# Fitting a minibinder to an Aquimarina lipoprotein

A phenylalanine sits on one strand of our target, a lipoprotein from Aquimarina, offering an oily ring in a neighborhood of charged side chains. Facing it is a 63-residue minibinder. All structures and binding changes described here are computed predictions, not measurements.

Target sequence, possibly one domain of the protein: MIDLRIKTKNTPLVILIFFLISLGCKNNQEKSSYLKTFYVKNPKVNERNVGKIIFDSELDTIKTGEKDLKSTTLFLGKFKSIHTIKELEQMHQSLDTFGFIEKRNDTIYFDYEFDKLGTFYLDGYIEEKVFLDNYYKNGKSRLITNQIKISKKVKVIEK

Starting binder: MKAFRFRTRKSDSKLLADLIFELEMYAENGRSKESIKKLIRVVIKAVEGEIEYERFQQDVDAD

A model of the two together, with the target as the first chain:
Amino acid sequence: MIDLRIKTKNTPLVILIFFLISLGCKNNQEKSSYLKTFYVKNPKVNERNVGKIIFDSELDTIKTGEKDLKSTTLFLGKFKSIHTIKELEQMHQSLDTFGFIEKRNDTIYFDYEFDKLGTFYLDGYIEEKVFLDNYYKNGKSRLITNQIKISKKVKVIEK
Amino acid sequence: MKAFRFRTRKSDSKLLADLIFELEMYAENGRSKESIKKLIRVVIKAVEGEIEYERFQQDVDAD
Repeated sequence: MIDLRIKTKNTPLVILIFFLISLGCKNNQEKSSYLKTFYVKNPKVNERNVGKIIFDSELDTIKTGEKDLKSTTLFLGKFKSIHTIKELEQMHQSLDTFGFIEKRNDTIYFDYEFDKLGTFYLDGYIEEKVFLDNYYKNGKSRLITNQIKISKKVKVIEK
Repeated sequence: MKAFRFRTRKSDSKLLADLIFELEMYAENGRSKESIKKLIRVVIKAVEGEIEYERFQQDVDAD
């Protein structure tokens, strides 16, 4: 757990947050380091399936109190191509949502079903959000959002 | 490609649009009244200009 409230009194907040992000970047990770599992069973047409995503939460260790908010949401669509997060944000109305509020978990379950044969993508992003009420000395609140792009190619076959 | 980006939001309208969309989703998905009240408080703080907002993206792959 990181107590950012103490550090911001003596240093610019931007520098502290950048330092924490740099530590993650210093691991020189690899793309899959924050996405441990994206499990999708090969779907058959008109068959409902449940999948799961297991990911490394960047924000899970932030301690929250009663007036704070912590949430994790998966925005997921069925498309013939992969999109950027920016594009997906512009089409939120076309996305399914899954996830939880106030529950800290690195696992998100989702369901999917296809009504046509062929190759598609389960395409979307995970959005972690932490709101810290009255976090700063001047009474301002802090909102941190982390977005993780995900995509999985699927082949839909006959029953 | 690993792209761990640090990005600060420059526009209050973008933040508000994002929060309003999430409030719509809470309402449409039958979230608890308590959860909705919490998100409404966040929206109010954003309207009042009382939030320091930080956004990060892990958009690591081009197609």

The binder's second strand pairs with the target's backbone from Ser141 to Lys149. Its first helix rests on target Phe75 and His92, and its second covers Leu69 and that phenylalanine, Phe131. Each trial makes substitutions in the best binder so far, called the working design.

## 1. F4M and E54L

With F4M and E54L, predicted affinity is badly compromised. Binder Phe4 has no stable contact, while Glu54 pairs with the target strand and forms a salt bridge to its Arg142. Leucine cannot supply that charge, a plausible cause, though the variant cannot be placed reliably. Both substitutions are dropped.

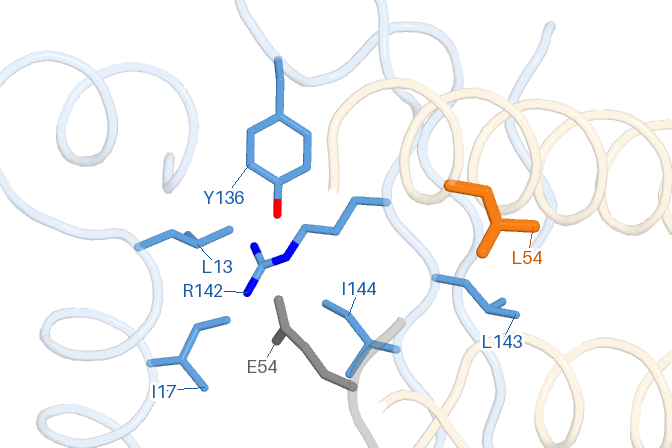
E54L overlaid on the earlier pose, with the old side chain gray, the new one orange and target residues, including Arg142, blue. The close-ups each come from a single predicted structure, whose polar contacts are dashed; the description keeps to bonds found in a majority of the models.

## 2. F56Y and Q57H

Try F56Y with Q57H, and modeled binding drops. Binder Phe56 lies against target Ile144 and Asn146, while Gln57 touches Ile85 and hydrogen-bonds to Gln147. Tyrosine's added hydroxyl might fit poorly, but the variant's position is too uncertain to tell. The starting binder stays.

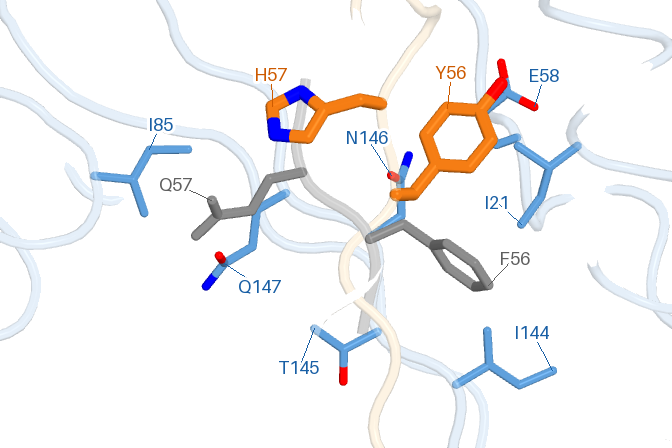
F56Y and Q57H overlaid on the earlier pose, beside target Ile85, Ile144 and Gln147.

## 3. G49N, E50D and E54L

The model suggests that G49N, E50D and E54L greatly loosen binding, leaving no dependable arrangement. Binder Gly49 and Glu50 lead into the pairing strand, with the Glu50 backbone bonded to target Ser141. Replacing them may reshape this loop, and the charge facing target Arg142 is again removed. None is kept.

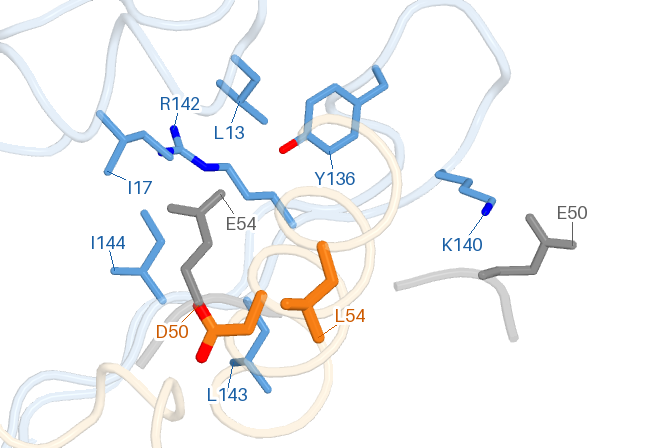
E54L and E50D overlaid on the earlier pose, near target Lys140 and Arg142.

## 4. M1Q, E22N and R55W

A binder carrying M1Q, E22N and R55W far outperforms the working design in predicted binding. On the pairing strand, Arg55 had a salt bridge to target Glu89 and a hydrogen bond to Gln147. Trp55 instead lays its broad ring against Thr145 and Gln147.

In the first helix, Asn22 gives up a salt bridge to target Lys129 but removes a negative charge beside Glu127. The binder shifts, and its Asp18 takes over both relationships. Binder Gln1 only grazes target Leu35. Added packing may explain the gain, but no substitution is tested alone. All three carry forward.

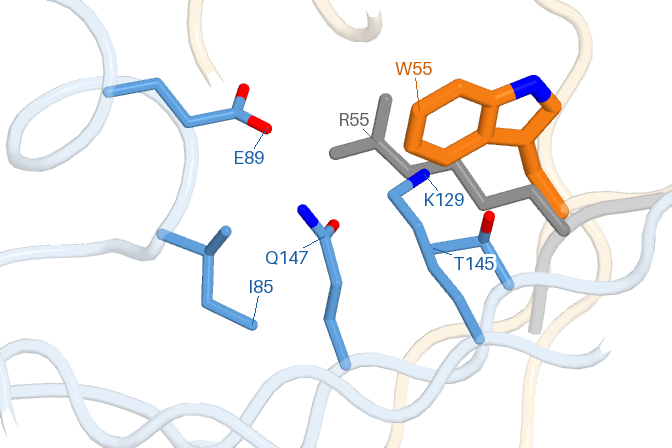
R55W with target Glu89, Thr145 and Gln147.

## 5. Q57H and Q58I

Predicted affinity improves with Q57H and Q58I. Binder His57 preserves the contact with target Ile85 and the hydrogen bond to Gln147, and also packs against the latter. Ile58 leaves target Ser32 and Ser33 for Tyr34 and Asn146, retaining Ile148 and the backbone pairing.

A branched hydrocarbon plausibly suits this partly oily patch, and both substitutions are kept. Histidine's acceptance here casts suspicion on F56Y in trial 2, although the surrounding design has changed.

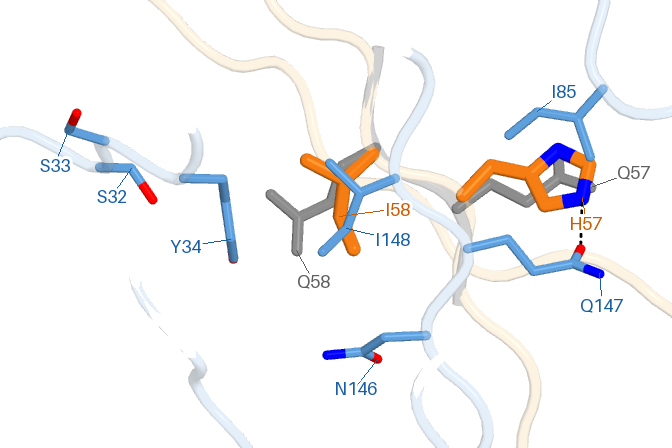
Q58I and Q57H with target Tyr34, Ile85, Gln147 and Ile148.

## 6. R5K and V60I

Introduce R5K and V60I, and computed binding rises. On the binder's first strand, Lys5 preserves arginine's salt bridge to target Glu58 and now touches Lys31. On the second, Val60 rested on target Leu35, whereas the larger Ile60 also reaches Tyr34 and Ile148. Fuller hydrophobic packing may be the benefit. Both join the working design.

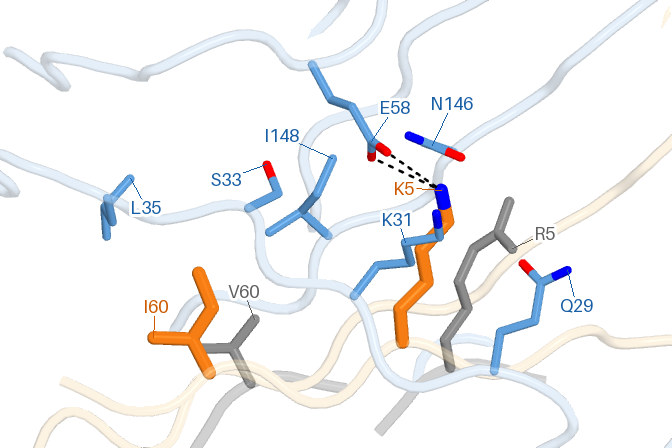
R5K and V60I with target Lys31, Leu35, Glu58 and Ile148.

## 7. A3L and E50I

Modeling suggests that A3L and E50I sharply weaken binding. Binder Ala3 skims target Lys31 and Ser32, where leucine could be crowded, while isoleucine might disturb the loop bonded to target Ser141. Without a trustworthy pose, these remain guesses. Neither is retained.

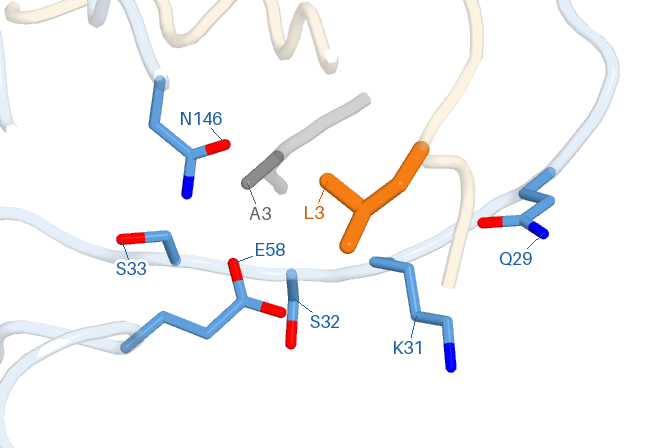
A3L overlaid on the earlier pose, near target Lys31 and Ser32.

## 8. F21L, S35A and E50L

The variant with F21L, S35A and E50L falls far short of the working design in predicted binding and is discarded. Binder Leu21 still meets target Phe75 and His92, but without an aromatic ring. Ala35, in the second helix, loses serine's hydrogen bond to target Glu102, while Leu50 keeps the backbone bond to Ser141. Binder Trp55 also loses a hydrogen bond to target Gln147, so the cost may be shared.

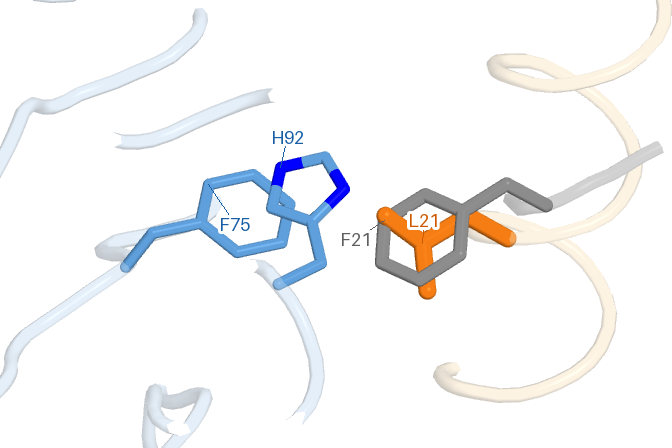
F21L with target Phe75 and His92.

## 9. M25L and E50L

For M25L with E50L, computed affinity is much reduced. In the first helix, Leu25 touches target Phe75 and Thr97 as methionine did, and Leu50 holds its backbone bond. Yet the binder shifts, breaking the links from its Lys10 to target Glu89 and its Ser35 to Glu102. The local contacts do not explain that movement. The working design stands.

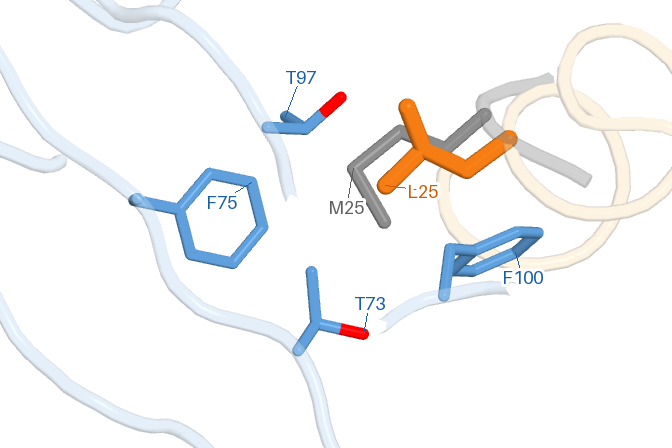
M25L with target Phe75 and Thr97.

## 10. S35A, V42A and K45R

Try S35A, V42A and K45R, and modeled binding holds roughly steady. All lie in the second helix. Ala35 loses the bond to target Glu102, while Ala42 still reaches Phe131. Arg45 keeps lysine's links to target Asp133 and Ser141, trading a hydrogen bond with Asn134 for one with the Gly139 backbone.

None is adopted. Unless gains mask its cost here, S35A seems an unlikely main cause of the result in trial 8.

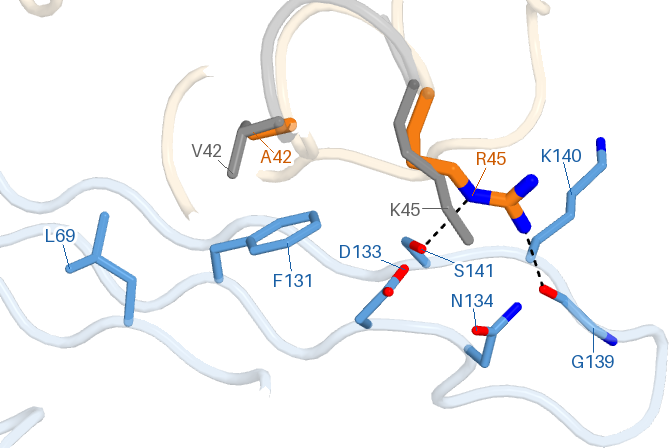
K45R and V42A with target Phe131, Asp133, Gly139 and Ser141.

## 11. K5L, E50D and E54R

The model indicates that K5L, E50D and E54R loosen binding severely, with no reliable placement. Leu5 cannot form the salt bridge to target Glu58, and Arg54 would put a positive charge beside target Arg142, turning attraction into repulsion. The shorter side chain at binder position 50 may also contribute. All are dropped.

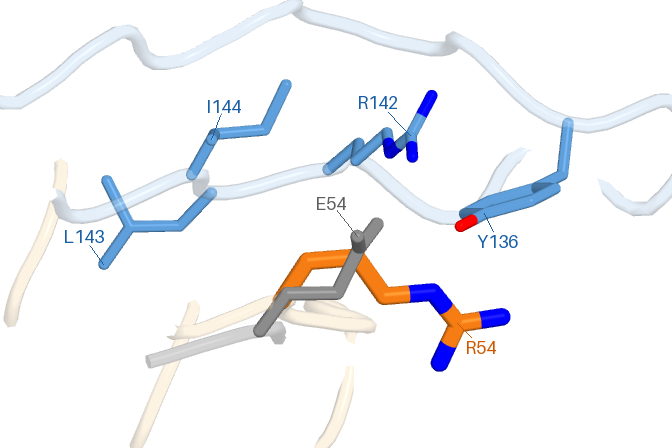
E54R with target Tyr136, Arg142 and Ile144.

## 12. F4E and R31A

A binder bearing F4E and R31A about matches the working design in predicted binding. Position 4 loses a glancing contact with target Lys31, and loop position 31 stops leaning on target Ile101. Both contacts appear dispensable, although a new salt bridge from binder Arg41 to target Asp133 could be compensating. The working design is unchanged.

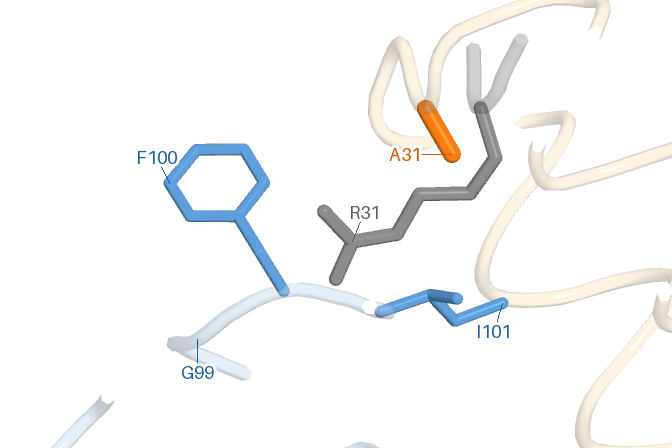
R31A with target Gly99, Phe100 and Ile101.

## 13. L19T, K38R and I51S

Expected affinity suffers heavily with L19T, K38R and I51S. Binder Ile51 nestles against target Phe131 and Leu143, and Leu19 brushes the latter. Small polar replacements would probably leave that patch poorly covered. Arginine might also upset the hydrogen bonds from binder Lys38 to the backbone of target Glu66 and Asp68. The new contacts are uncertain, and the variant is set aside.

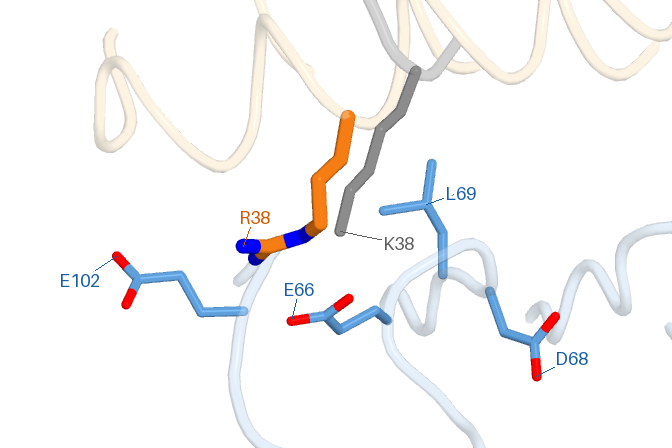
K38R with target Glu66, Asp68 and Leu69.

## 14. R7Y, K45I and E50Q

Make R7Y, K45I and E50Q, and computed binding falls steeply. Binder Ile45 touches target Phe131 but forfeits the salt bridge to Asp133 and hydrogen bonds to Asn134 and Ser141, probably a poor trade. Tyr7 loses only faint contacts. Gln50 keeps its backbone bond while shedding its charge. Nothing carries forward.

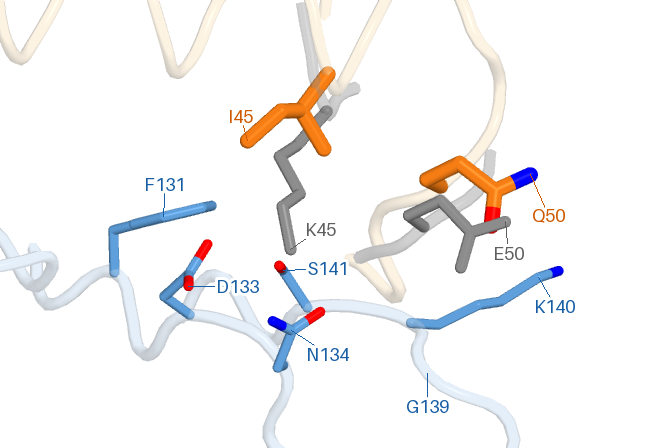
K45I and E50Q with target Phe131, Asp133, Asn134 and Ser141.

## 15. D18V, E54M and F56Q

According to the model, D18V, E54M and F56Q greatly weaken binding. They remove the acidic partners of target Lys129 and Arg142, along with the ring resting on Ile144. Any of these losses could matter, and no convincing pose emerges. The working design remains.

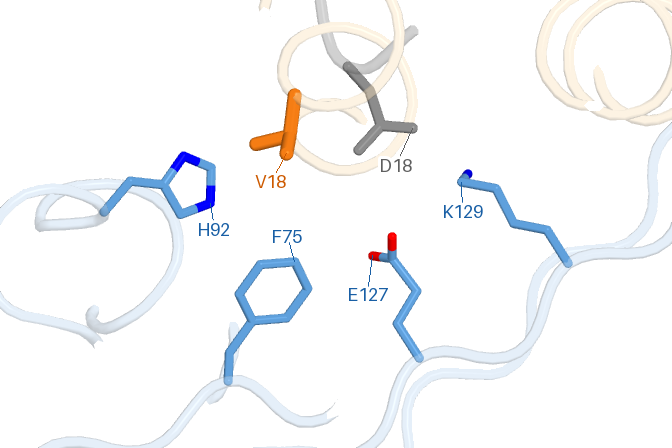
D18V overlaid on the earlier pose, near target Glu127 and Lys129.

## 16. L19F, L39F and E50D

The binder with L19F, L39F and E50D trails the working design by a wide margin in predicted binding and is not kept. Its Leu19 and Leu39 lay near target Leu143 and Leu69, respectively. Bulkier rings might disrupt helix packing, and Asp50 might alter the loop, but the modeled complex is too uncertain to separate these ideas.

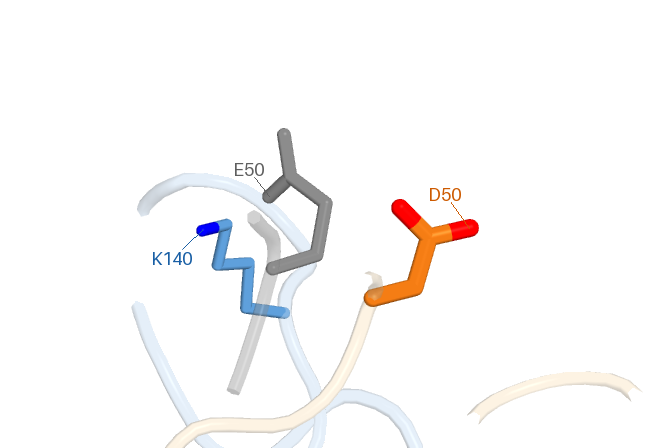
E50D beside target Lys140.

## The resulting design

The best design overall comes from trial 6 and carries M1Q, R5K, E22N, R55W, Q57H, Q58I and V60I. Its interface is modeled with confidence, and its predicted binding is far better than the starting binder's.

Final binder: QKAFKFRTRKSDSKLLADLIFNLEMYAENGRSKESIKKLIRVVIKAVEGEIEYEWFHIDIDAD

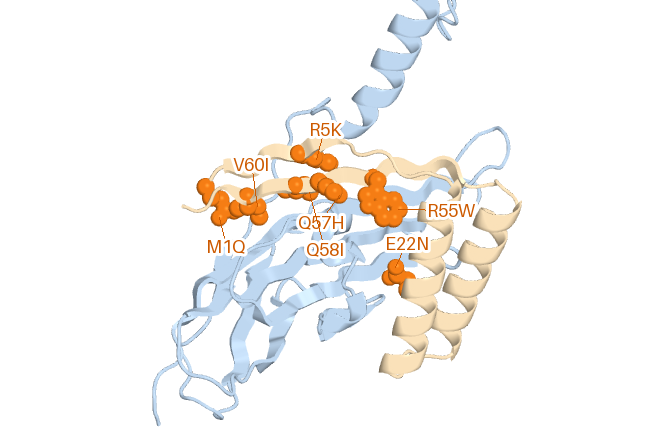
The whole final complex, with the target pale blue, the binder pale orange and side chains that differ from the start as orange spheres.

## What this target wants

The predictions favor a binder strand paired along target Ser141 to Lys149, with generous packing toward its end. That means aromatic Trp55 over target Thr145 and Gln147, hydrogen-bonding His57 beside Gln147, and hydrophobic Ile58 and Ile60 around Ile148. Each arrived with other substitutions, so individual credit is uncertain.

They also favor keeping hydrophobic binder residues in place: Ile51 on target Phe131 and Leu143, Phe56 on Ile144, and Phe21 and Met25 on Phe75. The preferred charges are complementary, with acids at binder positions 18 and 54 facing target Lys129 and Arg142, and lysine or arginine at 5 and 45 facing Glu58 and Asp133.

The predictions argue against removing those charges or making the packing residues polar. Binder Glu50 also deserves caution. Every variant replacing it fares far worse in the model, though it is never changed alone and its backbone contact does not explain why glutamate would be preferred.